# Mutating a nanobody against a bacterial DUF5615 protein

The target is a bacterial DUF5615 domain-containing protein: MKIKLYLDEDVPLAFAQALINRGVNVFTTQTVKNDGKSDEEQLNYATKEGRTIFTHNKRDFMILHNECLGKGKEHARIILSDQMPVGILLRRFMKLWFSLNDTAVRNRLEFLSNWR

The binder starts as this nanobody: EVQLVESGGGLVQPGGSLTLSCAASGFTSRINDMAWYRQAPGKKRELVAFISDGRDTFYMDSVKGRFTISRDNAKNSVYLQMNSLRAEDTAVYYCAANGWDGTSFSWGQGTLVTVSS

The two are predicted to dock like this:
């Protein structure tokens, strides 16, 4: 079972389209009308929907991850990436996507830079 | 049973340095994330620094540039090098870690750091 994505609003729509063209199941904050909601609300939505959240907001999601682990609160997998050209985002994510499955351990924080 | 044991705390003058160590044992899976937290008197426990199993690091702004987190996976240990210490760094410092099974943080008992002139 492959990862289903939830893309944060700061992620380029061109990246979302490229992922969809490759058969990745993708929701965006825009398509589910969650744009403008807090980072905690976005993570909660991804958790409820069984989706991995992809974001460029590394600092705030690092803090949320650590808060969840400290409180014993489960959260969806988080993928963190710097802002980069879509071709680089796509290459790195597709390596991750083929290597991981949806049965991976919960509460995971992934750094896209580790998938070069 | 999971155990995290901190050491290296003590009394130092402002501008001084300390190295904290934390050894983890009893995890049934390999250790995933490791972190240092601190709790000053009358305050909530707060994140100080974080290190992933891939060695990606994160620091809160109050310590960035002064503190360095590192880990030794062969010893299941995490370290905090604290330089240029200030009075506001006075706190009990806690080690935290979770396993690859996705459990929440397990916590150590803490080590006291006092920065006083």
């Amino acid at each position: 079972m492959k990862i289903k994505l939830y893309l944060d609003e700061d992620v380029p729509l061109a990246f979302a389209q490229a992922l969809i063209n490759r058969g990745v199941n993708v929701f965006t904050t825009q398509t589910v009308k969650n744009d403008g909601k807090s980072d905690e609300e976005q993570l909660n939505y991804a958790t409820k929907e069984g989706r991995t959240i992809f974001t460029h907001n590394k600092r705030d999601f690092m803090i949320l991850h650590n808060e969840c682990l400290g409180k014993g609160k489960e959260h969806a997998r988080i993928i963190l990436s710097d802002q980069m050209p879509v071709g680089i985002l796509l290459r790195r994510f597709m390596k991750l996507w083929f290597s991981l499955n949806d049965t991976a351990v919960r509460n995971r924080l992934e750094f896209l830079s580790n998938w070069r | 049973e999971v155990q995290l044991v901190e050491s290296g705390g003590g009394l130092v003058q402002p501008g001084g340095s300390l190295t904290l160590s934390c050894a983890a044992s009893g995890f049934t899976s390999r250790i995933n994330d490791m972190a240092w937290y601190r709790q000053a008197p009358g305050k909530k426990r707060e994140l100080v620094a974080f290190i992933s199993d891939g060695r990606d690091t994160f620091y809160m702004d109050s310590v960035k540039g002064r503190f360095t987190i590192s880990r030794d996976n062969a010893k299941n240990s995490v370290y905090l090098q604290m330089n240029s210490l200030r009075a506001e760094d006075t706190a009990v410092y806690y080690c935290a870690a979770n396993g690859w099974d996705g459990t929440s943080f397990s916590w150590g008992q803490g080590t006291l750091v006092t920065v006083s002139s």

The site combines a helical stretch of the target, from Arg59 to Gly70, with a strand carrying Arg108, Leu109 and Phe111. In the starting design, Phe50 and Phe58 of the nanobody's CDR2 lie against the helix, and Asp33 of CDR1 hydrogen-bonds to the target's His65. From CDR3, Trp100 rests on the target's Arg108 and Phe105 on its Leu69. The framework also takes part, with Asp61 forming a salt bridge to the target's Arg59.

All structures and outcomes here come from computation, not from experiment. Each variant is made from, and compared with, the best design so far. Residues are numbered sequentially along each chain, not by an antibody scheme.

## F58V

F58V, in CDR2, is predicted to be harmful. The binder's Phe58 lies across Arg59, Met62 and Ile63 of the target helix, whereas valine no longer reaches Ile63. Elsewhere, the binder's Asp56 loses its hydrogen bond to the target's Asn114. Valine is probably too short to cover this patch, and phenylalanine stays.

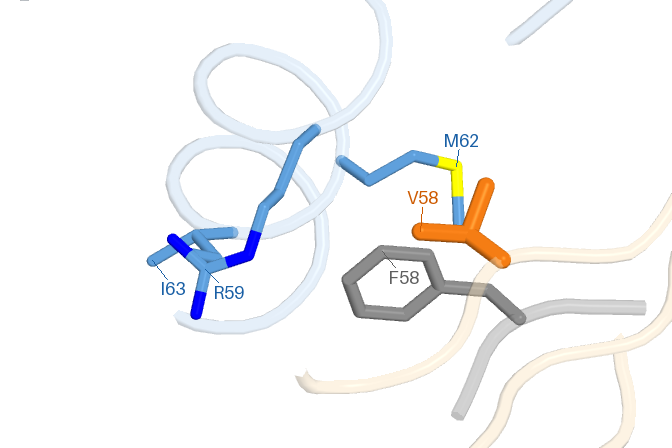
F58V is shown with the old side chain in gray, the new one in orange, and the target's Arg59, Met62 and Ile63 in blue. In every panel, a dashed line is a polar contact in that particular model; the text goes by what most predictions agree on, which may be fewer bonds.

## F58W

F58W is predicted to be severely damaging. With tryptophan replacing the phenylalanine that covers the target's Arg59, Met62 and Ile63, the nanobody cannot be placed reliably, so there are no new contacts to interpret. The double ring may be too bulky for this spot on the helix.

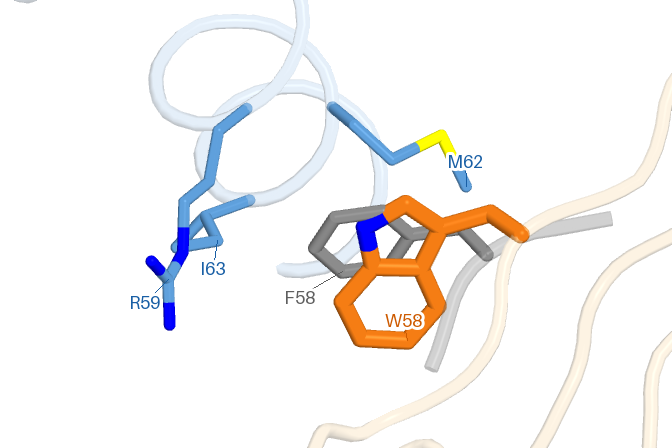
F58W is shown beside the target's Arg59, Met62 and Ile63.

## S29Y

S29Y, in CDR1, is inferior by the score. The binder's Ser29 has no consistent contact with the target, and the tyrosine variant gives no trustworthy model of the complex. The contacts do not explain the decline.

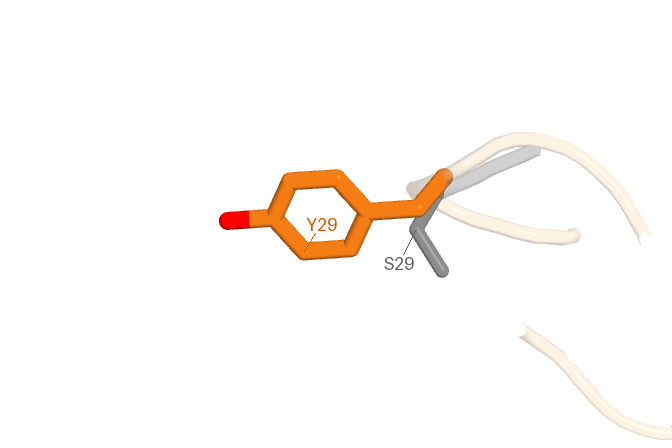
The S29Y variant is laid onto the earlier design's pose, with no target residue near enough to draw.

## D33S

D33S, also in CDR1, is predicted to be deleterious. Aspartate's hydrogen bond to the target's His65 disappears, and serine only grazes the target's Asn114. The nanobody shifts, and its Tyr37 and Phe50 both lose hold of the target's Asn66. This suggests that Asp33 helps keep the binder aligned on the helix.

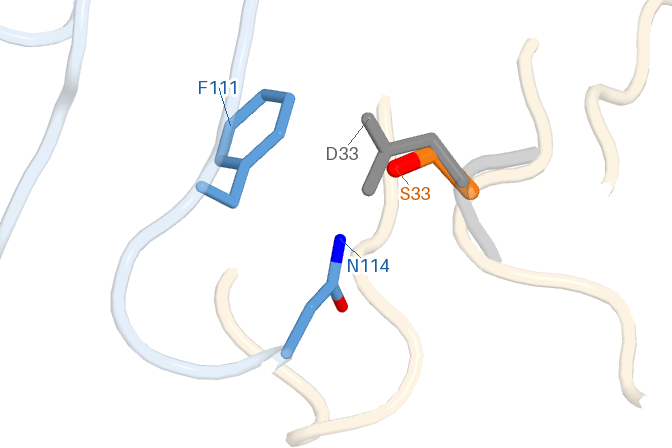
D33S appears with the target's Phe111 and Asn114, with the old binder laid onto the new pose.

## S104D

In CDR3, S104D is predicted to be very harmful. The binder's Ser104 sits against Gly72, in the target loop just past the helix, while the aspartate variant has no dependable placement. A larger, charged group may be hard to accommodate so close to the target backbone, though that remains a guess.

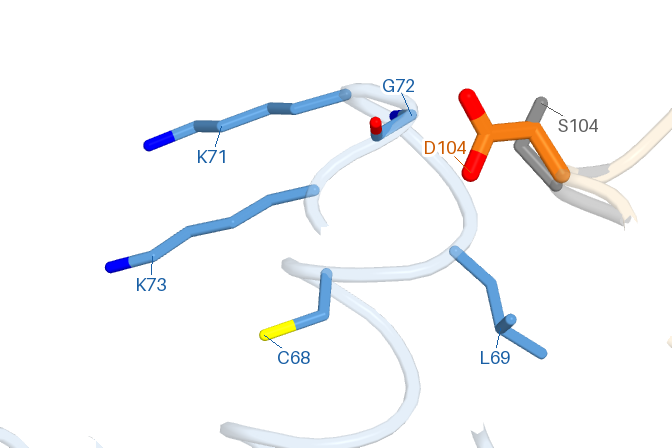
The S104D variant is laid onto the earlier design's pose, near the target's Cys68, Leu69, Lys71, Gly72 and Lys73.

## S104G

S104G is predicted to be neutral. Where serine rests on the target's Gly72, glycine just brushes that residue and Leu69. In this design, the position seems to accept losing its side chain much more readily than gaining a carboxylate. With no improvement, serine is retained.

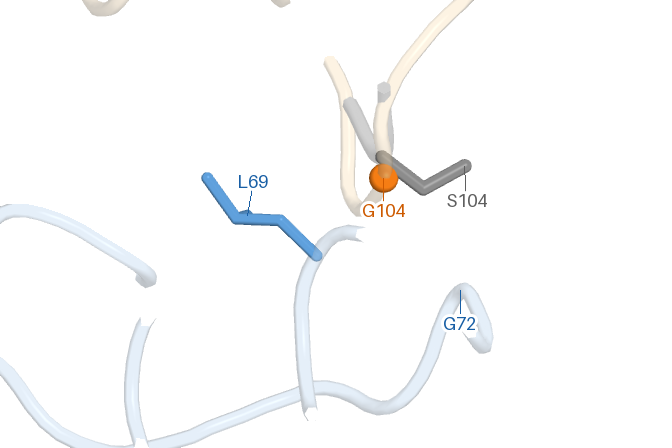
S104G is shown next to the target's Leu69 and Gly72.

## F50M

F50M, in CDR2, is predicted to be damaging. The binder's Phe50 spans both parts of the site, touching Met62, His65 and Asn66 on the target helix and Leu109 on the strand. Methionine gives these up and meets only the target's Phe111. A flexible chain appears to be a poor substitute for a broad, flat ring here.

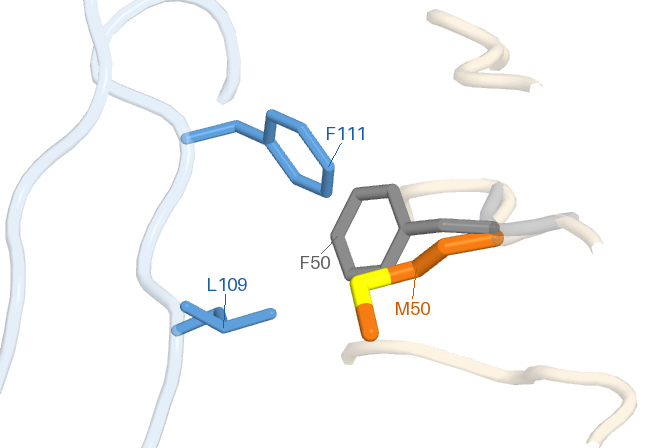
F50M appears with the target's Leu109 and Phe111, with the old binder laid onto the new pose.

## F105Y

F105Y, in CDR3, is predicted to be beneficial. Like phenylalanine, tyrosine lies against the target's Leu69 and shares a backbone hydrogen bond with it. It also gains a hydrogen bond to the target's Asn66, while the binder's Ser52 comes into contact with the target's Phe111. The likely advantage is that the hydroxyl finds a polar partner without disturbing the ring's packing. This becomes the best design so far.

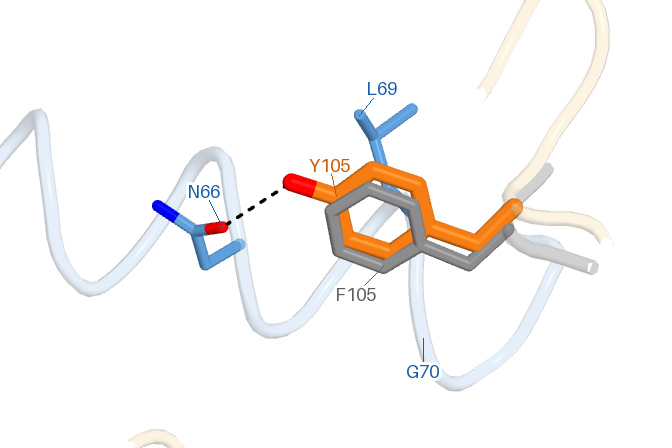
F105Y is shown against the target's Asn66, Leu69 and Gly70.

## W100S

W100S is inferior by the score to the F105Y design. Trp100 in CDR3 lies against the target's Arg108, and aromatic rings generally pair well with arginine's flat, charged end. Serine makes no lasting contact. The binder's Gly102 also loses its backbone hydrogen bond to the target's Asn107, and its Trp107 leaves the target's Gly70, so Trp100 may help seat the whole loop.

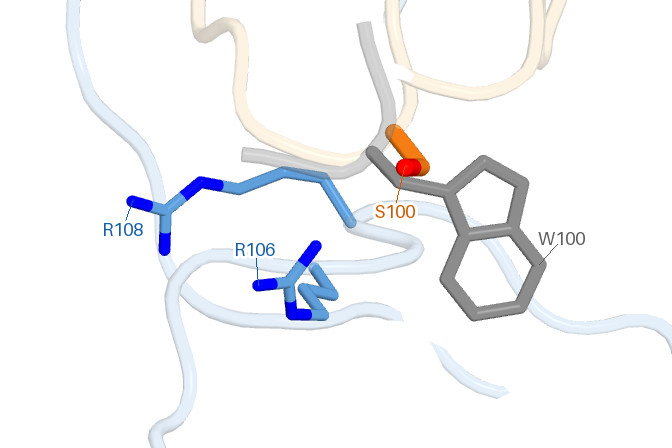
W100S is shown near the target's Arg106 and Arg108.

## Y105M

Y105M is predicted to be strongly deleterious. It removes the ring that covers the target's Leu69 and the hydroxyl that reaches its Asn66, and the modelled complex becomes unreliable. Since phenylalanine also supports a defined interface here, the missing ring is the more likely cause.

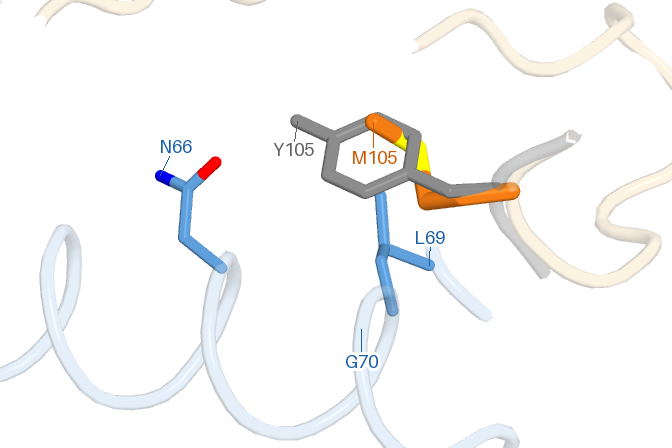
The Y105M variant is laid onto the earlier design's pose, beside the target's Asn66, Leu69 and Gly70.

## F50L

F50L is far inferior by the score. In the best design so far, the binder's Phe50 touches the target's Met62, His65, Asn66, Leu109 and Phe111. Leucine keeps only Phe111, and the nanobody sits in a different orientation. Together with the methionine result, this suggests that hydrophobicity is not enough and that the aromatic shape matters.

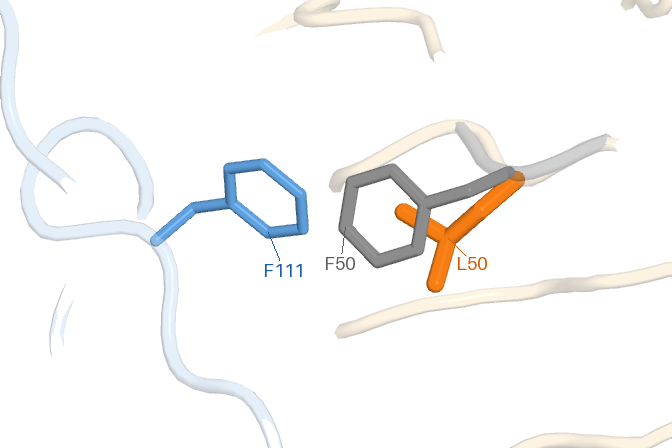
F50L appears with the target's Phe111, with the old binder laid onto the new pose.

## T103S

T103S, in CDR3, is predicted to be helpful. The mutation removes a methyl group and keeps the hydroxyl. Threonine and serine both make only glancing contact with the target's Leu69 and Asn107, so the contacts offer no explanation for the gain. The best design so far now carries F105Y+T103S.

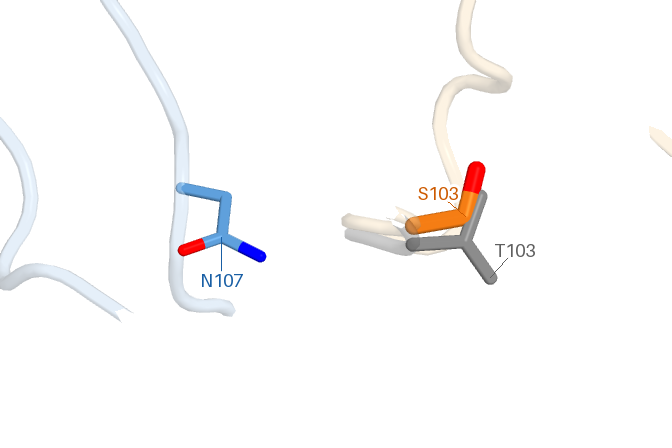
T103S is shown beside the target's Asn107.

## F58W on the F105Y+T103S design

In this background, F58W is again predicted to be highly damaging. This time the contacts can be read: tryptophan stays on the target's Met62 and Ile63 but loses the contact that phenylalanine makes with Arg59. The bigger ring thus reaches less of the patch, which points to a poor fit.

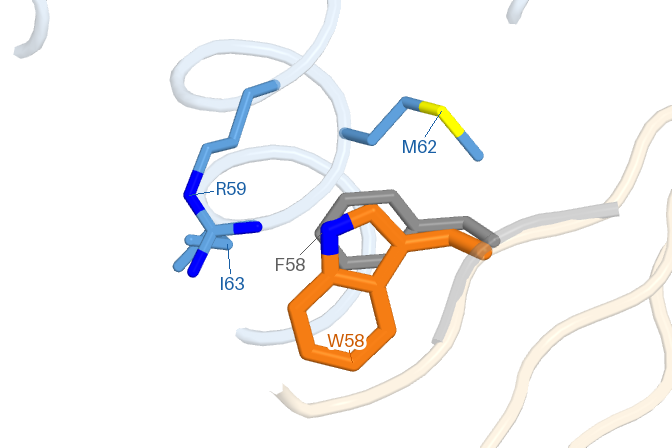
F58W is shown in this background with the target's Arg59, Met62 and Ile63.

## F58L

F58L is predicted to be advantageous. Leucine keeps contact with the target's Arg59, Met62 and Ile63, and its neighbours join in: the backbone of the binder's Tyr59 hydrogen-bonds to Arg59, and the binder's Met60 meets Ile63. Longer than valine but smaller than the aromatics, leucine may cover the patch while letting this segment settle closer.

Elsewhere, the binder's Ser104 replaces Tyr105 in hydrogen-bonding to the backbone of the target's Leu69, and its Asp56 loses the bond to the target's Asn114. F58L is carried forward with F105Y+T103S.

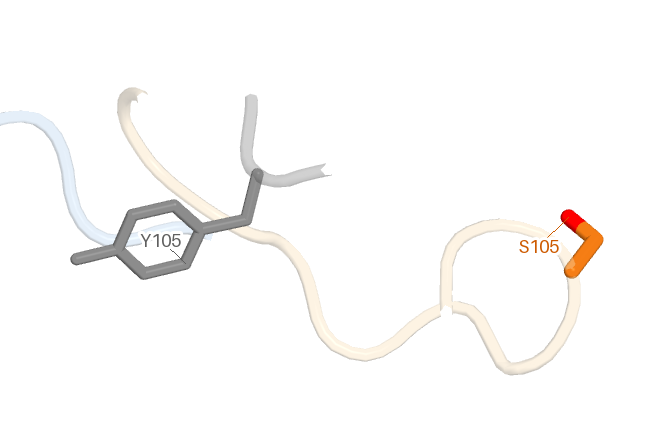
Y105S is shown with the old binder laid onto the new pose and no target residue near enough to draw.



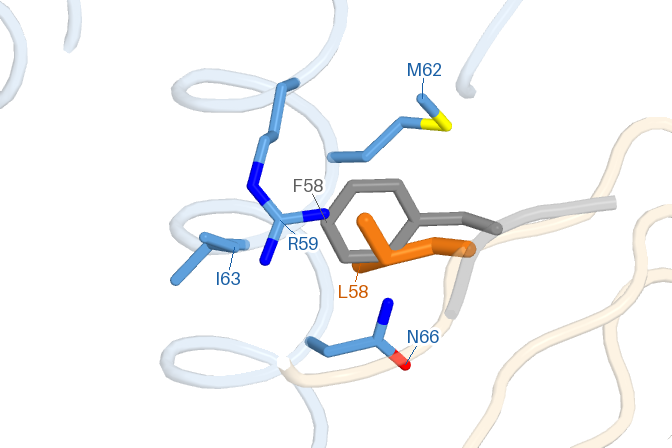
F58L is shown with the target's Arg59, Met62, Ile63 and Asn66.

## G102L

G102L, in CDR3, is predicted to be harmful. The binder's Gly102 hydrogen-bonds through its backbone to the target's Asn107, whereas leucine finds no stable contact. Nearby, the hydrogen bond to the target's Leu69 passes from the binder's Ser104 back to Tyr105. Glycine may allow a loop shape that leucine cannot easily adopt.

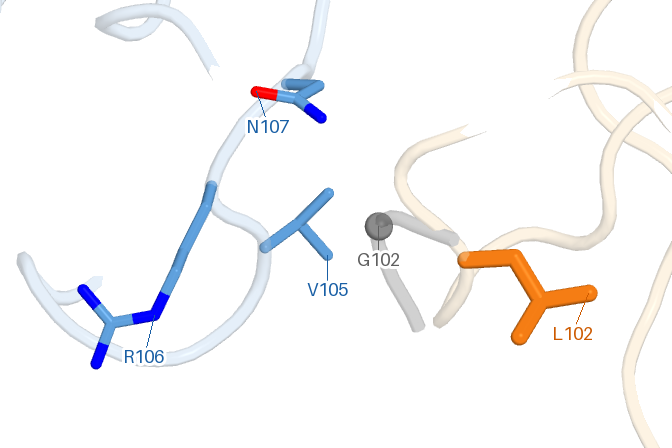
G102L is shown near the target's Val105, Arg106 and Asn107.

## S52I

S52I, in CDR2, is inferior by the score. Isoleucine keeps serine's contact with the target's Phe111 and also reaches Leu109. However, the binder's Gly102 and Ser104 lose their hydrogen bonds to the target, and its Trp107 comes away from the target's Gly70. The added bulk may improve local packing at the expense of how CDR3 sits.

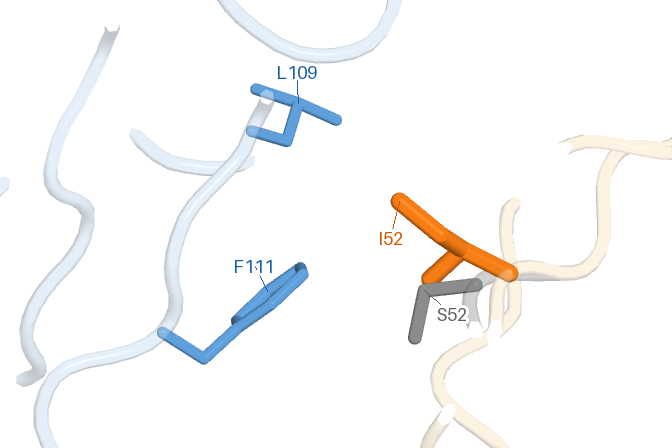
S52I is shown against the target's Leu109 and Phe111.

## N32Q

N32Q, in CDR1, is predicted to be tolerated, with no real gain. Asparagine only skims the target's Arg108. The longer glutamine lies against it and hydrogen-bonds both to it and to the backbone of the target's Asn107. The cost of ordering and desolvating a flexible polar side chain may cancel these additions, and asparagine stays.

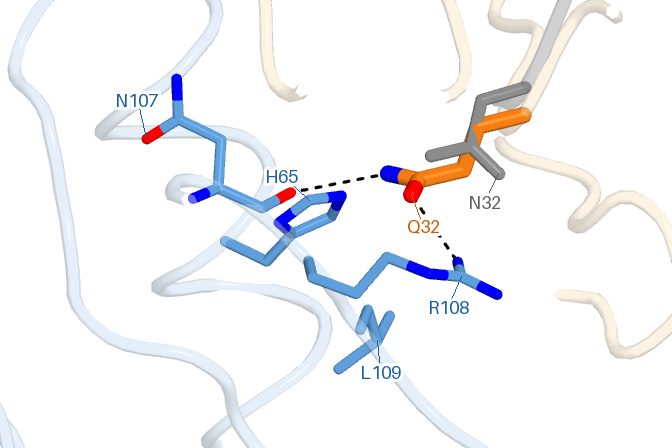
N32Q is shown with the target's His65, Asn107, Arg108 and Leu109.

## D33R

D33R is predicted to be severely deleterious. Arginine preserves a hydrogen bond to the target's His65 and adds packing against His65 and Leu109, but it brings a positive charge close to the target's Arg108. The binder's Gly102 and Ser104 also lose their hydrogen bonds. Repulsion and bulk plausibly outweigh the new contacts, so aspartate is kept.

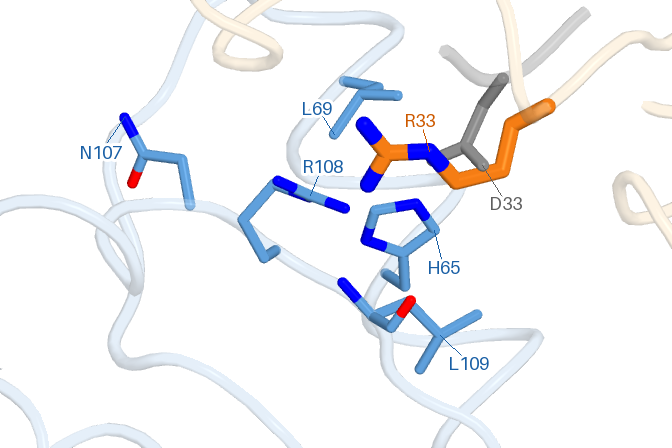
D33R is shown among the target's His65, Leu69, Asn107, Arg108 and Leu109.

## The final design

The overall best design is F58L+T103S+F105Y. It is far superior to the start by the score, and its interface is predicted with confidence.

Its sequence is: EVQLVESGGGLVQPGGSLTLSCAASGFTSRINDMAWYRQAPGKKRELVAFISDGRDTLYMDSVKGRFTISRDNAKNSVYLQMNSLRAEDTAVYYCAANGWDGSSYSWGQGTLVTVSS

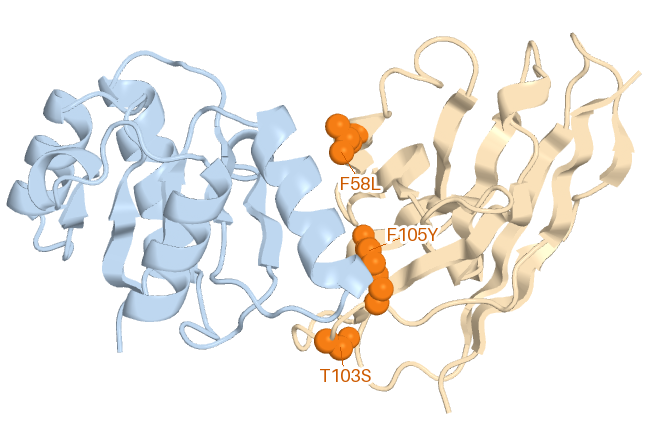
The final complex shows the target in pale blue and the binder in pale orange, with the side chains changed by F58L+T103S+F105Y as orange spheres.

## What this target wants from a binder

The predictions favor aromatic side chains at binder positions 50, 100 and 105. Phe50 bridges the target's helix and strand, Trp100 covers its Arg108, and Tyr105 rests on its Leu69 while hydrogen-bonding to its Asn66. Y105S, tried just before F58L, is far inferior by the score, with a different pose and no lasting contact from serine. At binder position 58, the predictions favor a medium-sized hydrophobic residue, with leucine ahead of phenylalanine, valine apparently too short and tryptophan too large.

Around these anchors, they favor aspartate at binder position 33, facing the target's His65, and small residues at 52 and 102 to 104. They argue against removing the anchoring rings, placing a positive charge near the target's Arg108, putting aspartate at binder position 104, and adding bulk that gains local contacts while unsettling CDR3.